Designing an antibody Fv against ribosomal protein bS6

The target is bS6, a protein of the small ribosomal subunit, from Desulforamulus reducens. The site is a face of its beta sheet, including M7, I9, Y60 and the strand from R87 to R92, with neighboring loops.Its sequence is: MRNYEVMYIIKPEVEEEKVTALMEKFKSVVEEKGAEVTKLDKWGKRRLAYEINKIKEGIYVLMQFKAEPAASAELDRVMKINDDIVRHMIIREGE

The starting antibody is: VH: EVQLVESGGGLVQPGGSLRLSCAASGFTDDDFLIHWVRQAPGKGLEWVASIIVYFGLIYYADSVKGRFTISADTSKNTAYLQMNSLRAEDTAVYYCARQDLEGQYGVGMKYWGQGTLVTVSS VL: DIQMTQSPSSLSASVGDRVTITCRASQSISNYLAWYQQKPGKAPKLLIYSASNRQSGVPSRFSGSRSGTDFTLTISSLQPEDFATYYCQQTVGLSLLKPTFGQGTKVEIK

The predicted pose of the binder on its target:
Amino acid sequence: MRNYEVMYIIKPEVEEEKVTALMEKFKSVVEEKGAEVTKLDKWGKRRLAYEINKIKEGIYVLMQFKAEPAASAELDRVMKINDDIVRHMIIREGE
Amino acid sequence: EVQLVESGGGLVQPGGSLRLSCAASGFTDDDFLIHWVRQAPGKGLEWVASIIVYFGLIYYADSVKGRFTISADTSKNTAYLQMNSLRAEDTAVYYCARQDLEGQYGVGMKYWGQGTLVTVSS
Amino acid sequence: DIQMTQSPSSLSASVGDRVTITCRASQSISNYLAWYQQKPGKAPKLLIYSASNRQSGVPSRFSGSRSGTDFTLTISSLQPEDFATYYCQQTVGLSLLKPTFGQGTKVEIK
């Protein structure tokens, strides 16, 4: 098992209840692949340093988890197809 | 190959301003961080500010928060450090450095510029 | 905030000596530590990342290790080009917790 981090930006117009639901969805995606989620922080709505995909602010979330690669791969797939996600990046701890 | 070149240093009076530039090859991928790190004469390295380019996220050291602004212009492959309300203790060589993120974290600042000297003196 | 304390502040050594520099983190930072070499008038150069991994092109005489919050840089047989100042640094990922440098260790010719 390896340590992973994912950061993602949710569209600023998404309501708080739906933000929480998205966070639980992505947590469940990795947990269903046997991951241990070690941190899940909503950083709240922040102004971006510059415009990304015509968005000037977004809701930032950080999740840290211990997993096999399959969990990271499925999370990436699920996030790519979600219309509420502006950007995401999954990175793995260096060996 | 990634190369970083700082510019914009010089002599300035206390309370003055300077804008440093960090020209880089390779801003066409955006899976990295740019850091500003300074070194006062005869002293050690001090982290100043960072930008996570992919996310547009910015962080500052407490000593410069509110006075310095980091930014990037990806169309020009350039990062900037706007320094306002300068003080004598800001006198240093200012380096920009790049840390790659794609595929793993915990790597260090692999690429460094040559540094540009900022002198704050009356 | 995490503080990185290096020791010694300076040392004198001869070519061929084994040199050990230590860095202590004020709290657990896992393996998120890098070592840099800096020569006068030059930018720092990354030597070691993730506590023990040599950066490409770094000679095998450089090694890093970790025991809890204590980190060690070892030069197994000091060479003339190794006289420099060495810094440890807490590295960061997406959650930037302020990449903190140690105060440095100057390695001088005896």
């Amino acid at each position: 098992m390896r340590n992973y981090e994912v950061m993602y930006i949710i569209k600023p117009e998404v309501e708080e209840e739906k933000v929480t639901a998205l966070m639980e969805k992505f947590k469940s995606v990795v947990e269903e692949k046997g991951a241990e989620v070690t941190k899940l922080d909503k950083w709240g709505k922040r102004r971006l340093a510059y415009e990304i995909n015509k968005i000037k602010e977004g809701i930032y979330v950080l999740m840290q988890f211990k997993a096999e690669p399959a969990a990271s791969a499925e999370l990436d797939r699920v996030m790519k197809i979600n219309d509420d996600i502006v950007r995401h990046m999954i990175i793995r701890e260096g060996e | 190959e990634v190369q970083l070149v700082e510019s914009g240093g010089g002599l300035v009076q206390p309370g003055g301003s300077l804008r440093l530039s960090c020209a880089a090859s390779g801003f066409t991928d955006d899976d990295f961080l740019i850091h500003w790190v300074r070194q006062a004469p005869g002293k050690g390295l001090e982290w100043v500010a960072s930008i996570i380019v992919y996310f547009g996220l910015i962080y500052y050291a407490d000593s410069v928060k509110g006075r310095f602004t980091i930014s990037a212009d990806t169309s020009k492959n350039t990062a900037y450090l706007q320094m306002n309300s300068l003080r004598a203790e800001d006198t240093a060589v200012y380096y920009c450095a790049r840390q790659d993120l794609e595929g793993q974290y915990g790597v260090g600042m692999k690429y460094w510029g040559q540094g540009t000297l900022v002198t704050v003196s009356s | 905030d995490i503080q990185m304390t290096q020791s010694p502040s300076s040392l004198s050594a001869s070519v061929g000596d084994r040199v050990t520099i230590t860095c202590r983190a004020s709290q657990s930072i896992s393996n998120y530590l890098a070592w840099y070499q800096q020569k006068p008038g030059k930018a720092p150069k990354l030597l070691i990342y993730s506590a023990s991994n040599r950066q490409s092109g770094v000679p095998s005489r450089f090694s890093g290790s970790r025991s809890g919050t204590d980190f060690t840089l070892t030069i197994s047989s000091l060479q003339p080009e190794d006289f420099a100042t060495y810094y440890c640094q807490q590295t960061v990922g997406l959650s930037l917790l302020k990449p903190t440098f140690g105060q440095g260790t100057k390695v001088e010719i005896k």

Binder residues carry the prefix H: for the heavy chain or L: for the light chain, and target residues have none. Numbering runs sequentially along each chain. All structures and effects on binding here come from computer prediction, not from laboratory measurement.

Trial 1 makes two replacements, H:G56A/H:Y105G. In CDR-H2, H:G56 forms a backbone hydrogen bond with A49. In CDR-H3, H:Y105 rests against E5, I91, R92 and E93 and bonds through its backbone to R92 and G94. The pair is predicted to improve binding and becomes the current lead. Both positions keep their backbone bonds, and the alanine adds packing with L48, A49, Y50 and I52. The tyrosine's packing disappears, while L:S30 and L:N31 reach E93 and H:D31 meets M89. The methyl group may fill a small hydrophobic gap, and removing the ring may admit the light chain, but the two effects cannot be separated.

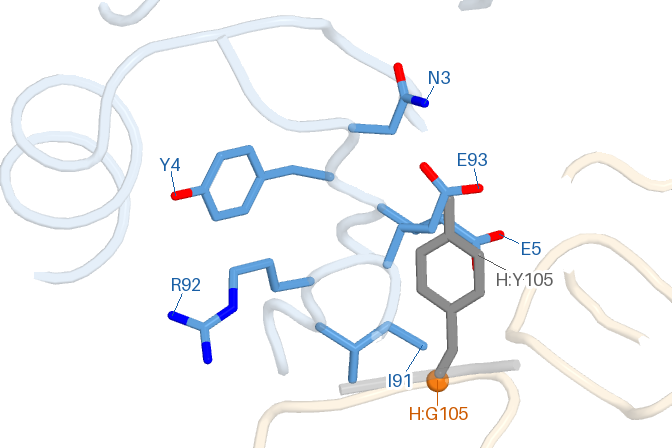
H:Y105G near E5, I91, R92 and E93, with the old side chain in gray, the new one in orange and target residues in blue. Each close-up shows one of several predicted models, with close polar atoms joined by dashes; the text counts only contacts that most of the models share.

Trial 2 tests H:F55N/H:G103S. The ring of H:F55 lies among M7, I9, R87, H88 and M89, and H:G103 shares a backbone hydrogen bond with R92. Predicted binding is far weaker, so the current lead stays. The variant cannot be placed on the target with confidence, which leaves no contacts to interpret. A small polar amide seems a poor substitute in the largely hydrophobic seat of H:F55, though this trial alone cannot assign blame.

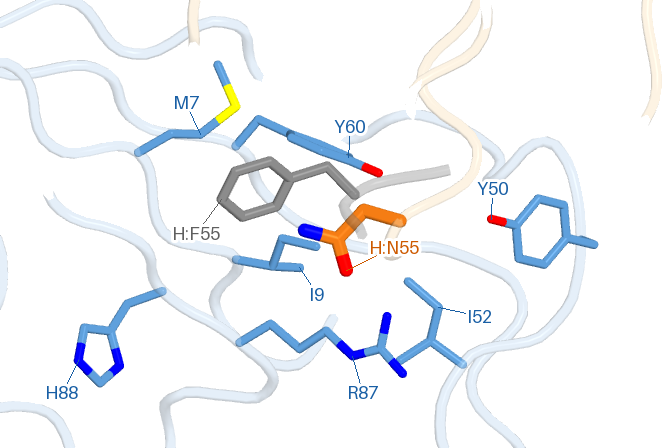
H:F55N, overlaid on the earlier design's pose, with M7, I9, Y60, R87 and H88.

Trial 3 is H:Y54F. This CDR-H2 tyrosine lies against R87 and M89, bonding to R87 through its backbone and to the backbone of H88 through its hydroxyl. Computed binding hardly moves, and the current lead is kept. Phenylalanine loses the hydroxyl's bond but packs against R87, H88 and M89, which suggests that the hydroxyl is dispensable.

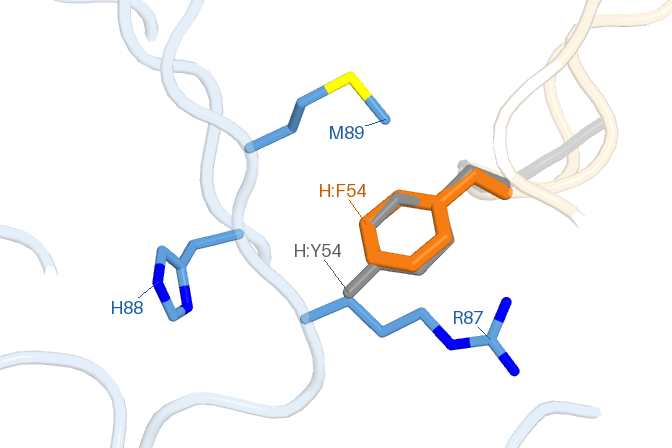
H:Y54F beside R87, H88 and M89.

Trial 4, H:Y54A, removes the whole ring that covers R87 and M89. The replacement is predicted to be severely damaging and is discarded. Only the backbone bond to R87 survives at this position, and H:A56 loses touch with I52. The ring probably matters because it buries the methionine and the long arm of the arginine, which a methyl group cannot do.

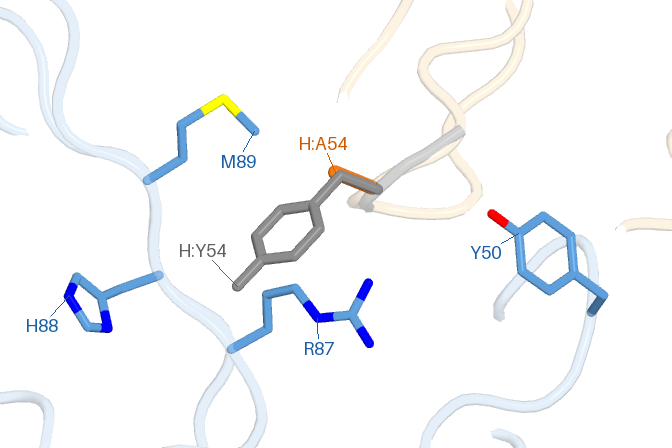
H:Y54A with Y50, R87, H88 and M89.

Trial 5 combines H:Y54N/H:F55Y, changing both the ring on R87 and M89 and the ring beside M7 and I9. Computed binding goes down sharply, and the current lead stands. Asparagine still touches R87 but not M89. The new tyrosine keeps the phenylalanine's contacts and adds hydrogen bonds to the backbone of H88 and M89, while H:A56 loses its bond to A49. Losing the ring at H:54 could explain the result, so the effect of tyrosine at H:55 remains open.

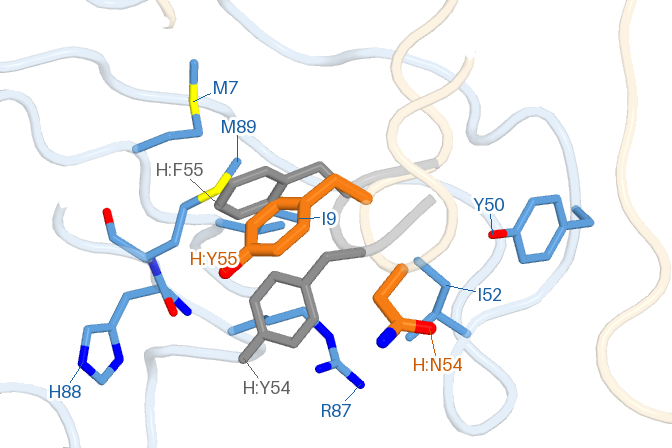
H:Y54N/H:F55Y among M7, I9, Y50, R87, H88 and M89.

Trial 6 takes H:G103S alone, at the glycine whose backbone pairs with R92. It is predicted to be tolerated, without displacing the current lead. The serine loses that bond and only grazes I90, I91 and R92. Since this costs little, H:F55N is the likely cause of the collapse in trial 2.

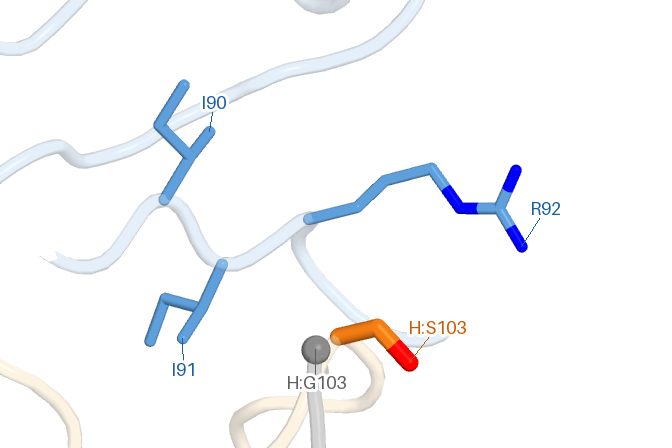
H:G103S near I90, I91 and R92.

Trial 7 tests H:Y54F/L:N31R. Besides the tyrosine on R87 and M89, it changes a CDR-L1 asparagine that touches E93 and bonds to the backbone of G94. Predicted binding is about the same, and neither replacement is kept. The phenylalanine packs as in trial 3, the arginine forms a salt bridge with E93, and H:Q104 reaches Y4 and Q64. However, hydrogen bonds from H:G105 to R92, L:S30 to E93 and L:Y32 to E5 disappear, so gains and losses may cancel.

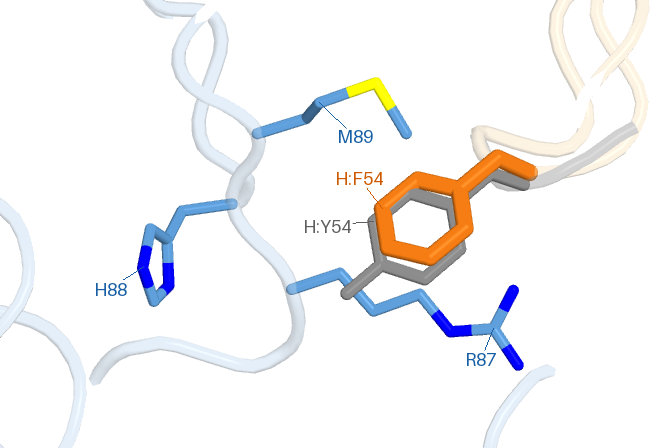
H:Y54F against R87, H88 and M89.

Trial 8 is H:V53I, at a CDR-H2 valine that bonds to Y50 through its backbone. The replacement is computed to be favorable and joins the current lead. Isoleucine makes the same bond, the framework residue H:T74 now packs against Y50, and H:D31 slips away from M89. The larger side chain may settle the loop around Y50, although its own contacts do not explain the gain.

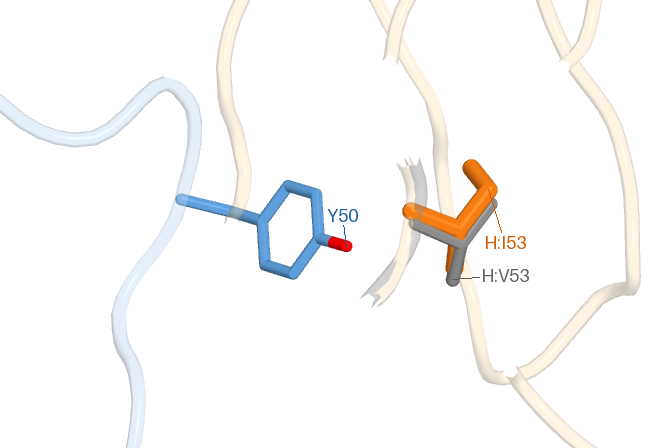
H:V53I next to Y50.

Trial 9 introduces H:D31K/H:Y54W. The CDR-H1 aspartate now only brushes M89, while the tyrosine still covers R87 and M89. Predicted binding is stronger, and both replacements enter the current lead. Lysine packs against M89, tryptophan reproduces the tyrosine's contacts, and a salt bridge between H:D30 and R87 is lost. Lysine's hydrocarbon stem plausibly suits a methionine better than a short carboxylate does, but this trial cannot divide the credit.

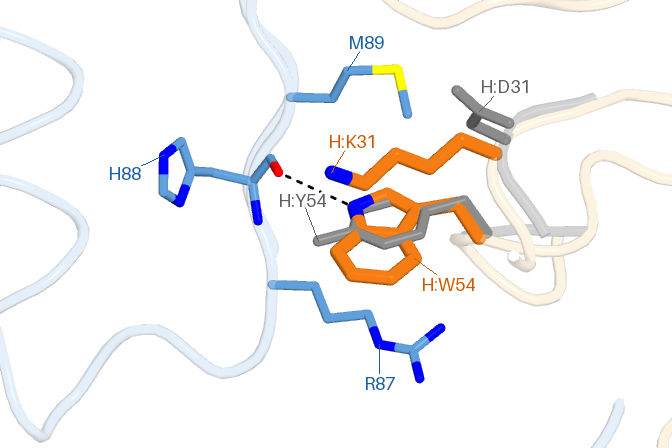
H:D31K/H:Y54W with R87, H88 and M89.

Trial 10 tests H:I51S/L:N31Y. In CDR-H2, H:I51 leans on Y50, and L:N31 bonds to the backbone of G94. Together they are predicted to impair binding, and both are dropped. The serine has no stable contact with the target, while the tyrosine packs against E93 and hydrogen bonds to it. Elsewhere a few contacts form, but H:A56 loses packing with A49, H:L101 leaves M89, and H:G105 loses its bond to R92. Less hydrophobic support for Y50 is a possible cause, though either replacement could be responsible.

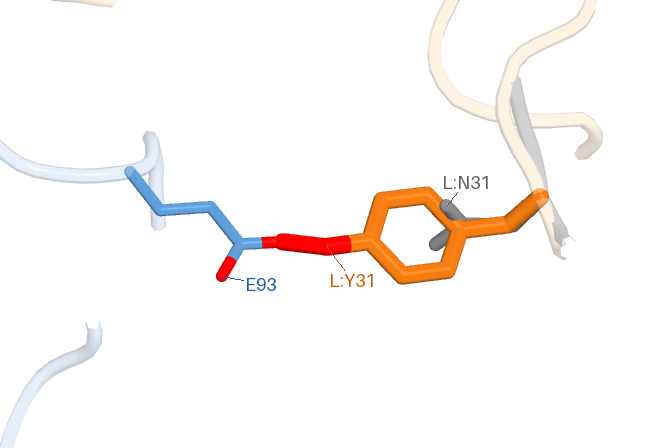
L:N31Y beside E93, with the earlier binder overlaid on the new pose.

Trial 11 makes L:N53T/L:G93S. In CDR-L2, L:N53 has no lasting target contact, and in CDR-L3, L:G93 just skims E5 and I91. Computed binding is essentially unchanged, as is the current lead. The threonine also stays off the target, and the serine forms a hydrogen bond with E5. That bond may do little more than replace one to water.

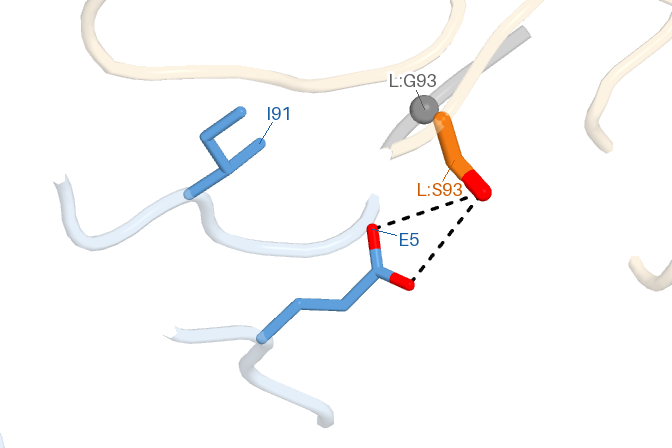
L:G93S near E5 and I91.

Trial 12 is H:W54Y/H:I58T. The tryptophan covers R87 and M89, and H:I58, in CDR-H2, touches A49. The pair is predicted to be tolerated but is not adopted. Tyrosine makes the same contacts as tryptophan, the salt bridge from H:D30 to R87 returns, and threonine only lightly meets R46 and A49. The contact made by H:I58 seems to be peripheral.

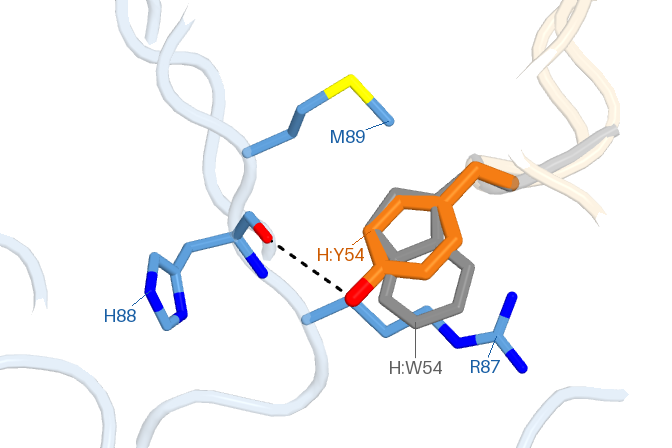
H:W54Y alongside R87, H88 and M89.

Trial 13 pairs H:W54Y/L:G93S, again changing the ring over R87 and M89 and the glycine close to E5 and I91. Predicted binding stays level, so the current lead holds. The salt bridge to R87 and the serine's bond to E5 both appear, yet even together these polar contacts seem to add little.

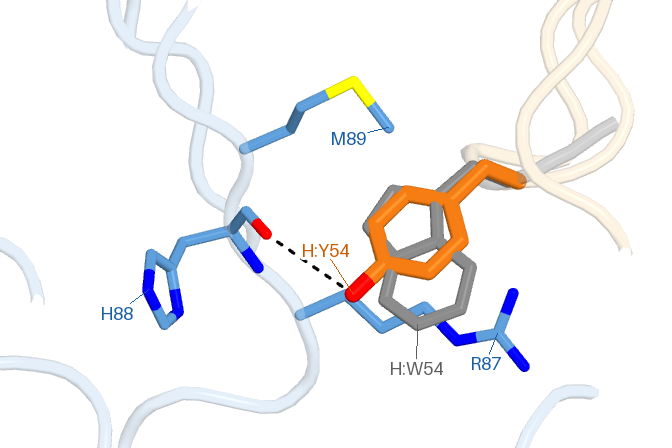
H:W54Y with R87, H88 and M89.

Trial 14, H:W54K, puts a flexible, charged chain in place of the ring on R87 and M89. This is computed to be highly unfavorable and is set aside. Lysine keeps the hydrogen bonds to R87 and H88 and touches M89, but no longer packs against R87. The backbone bonds from H:G103 and H:G105 to R92 are also lost. A positive charge beside arginine probably hurts, and, like alanine and asparagine, lysine offers no flat face to cover this patch.

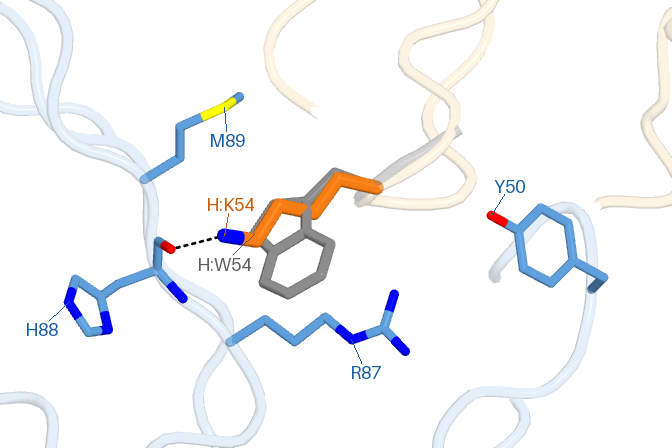
H:W54K near Y50, R87, H88 and M89.

Trial 15 tests H:W54Y by itself, at the same position over R87 and M89. Computed binding is about equal, and the current lead retains tryptophan. Tyrosine preserves the contacts, H:D30 regains its salt bridge, and L:N31 touches E93. Since the two rings appear interchangeable, the gain in trial 9 probably owes more to H:D31K.

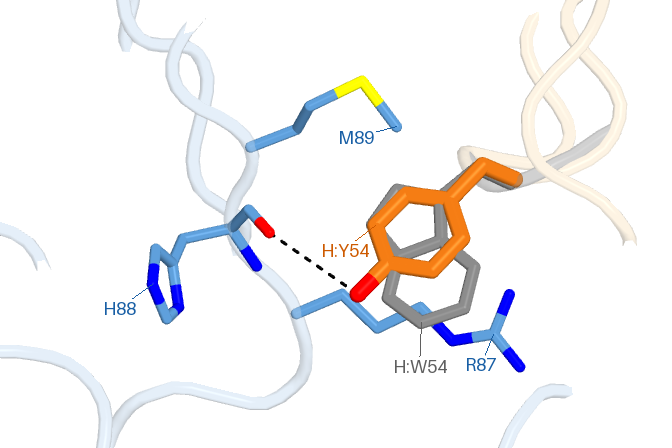
H:W54Y next to R87, H88 and M89.

Trial 16 is L:L94F. This CDR-L3 leucine packs against E5, V6, M7 and I91 and bonds to E5 through its backbone. The replacement is predicted to be neutral and is not carried forward. Phenylalanine keeps these contacts and extends to M89, so the patch apparently has room for a ring but is already well served by leucine.

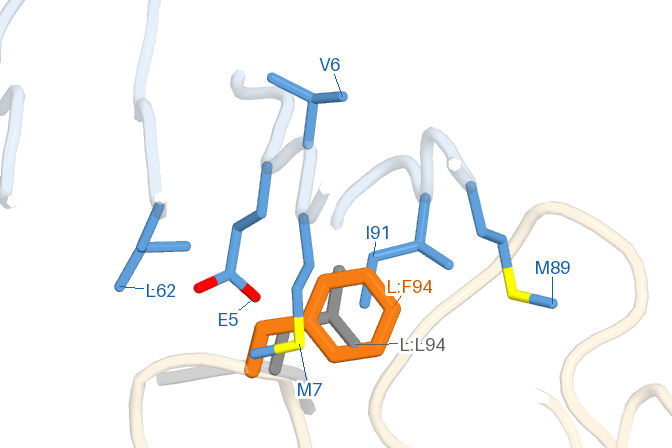
L:L94F among E5, V6, M7, L62, M89 and I91.

The best design is the current lead from trial 9, carrying H:D31K/H:V53I/H:Y54W/H:G56A/H:Y105G. Its predicted binding is far stronger than that of the starting antibody, and its interface is modelled with confidence.

Its sequence is: VH: EVQLVESGGGLVQPGGSLRLSCAASGFTDDKFLIHWVRQAPGKGLEWVASIIIWFALIYYADSVKGRFTISADTSKNTAYLQMNSLRAEDTAVYYCARQDLEGQGGVGMKYWGQGTLVTVSS VL: DIQMTQSPSSLSASVGDRVTITCRASQSISNYLAWYQQKPGKAPKLLIYSASNRQSGVPSRFSGSRSGTDFTLTISSLQPEDFATYYCQQTVGLSLLKPTFGQGTKVEIK

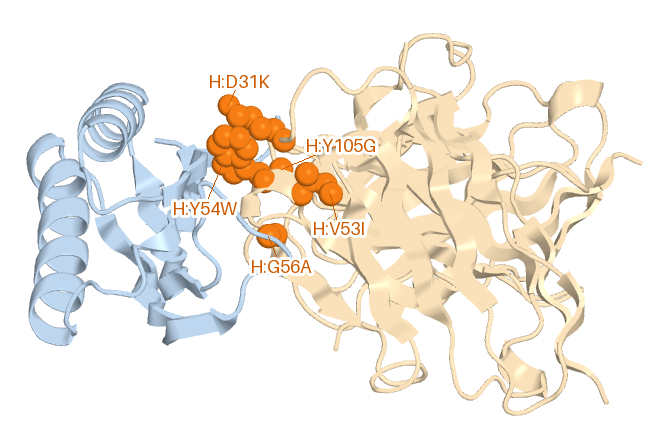
The final complex, with the target in pale blue, the binder in pale orange and the side chains that differ from the start as orange spheres.

For this target, the predictions favor an interface built around CDR-H2. H:54 needs an aromatic ring over R87 and M89, whether tyrosine, phenylalanine or tryptophan, and H:55 is best left as phenylalanine against M7, I9 and M89. Near Y50, they favor isoleucine at H:53 and probably at H:51. Alanine at H:56 and glycine at H:105 are favored as a pair, and lysine at H:31 appears to suit M89. On the light chain, leucine or phenylalanine at L:94 covers V6, M7 and I91.

Extra hydrogen bonds and salt bridges to E5, E93 or R87 bring no clear predicted gain. What the predictions warn against is trading the rings at H:54 and H:55 for small polar side chains, or putting alanine or lysine at H:54.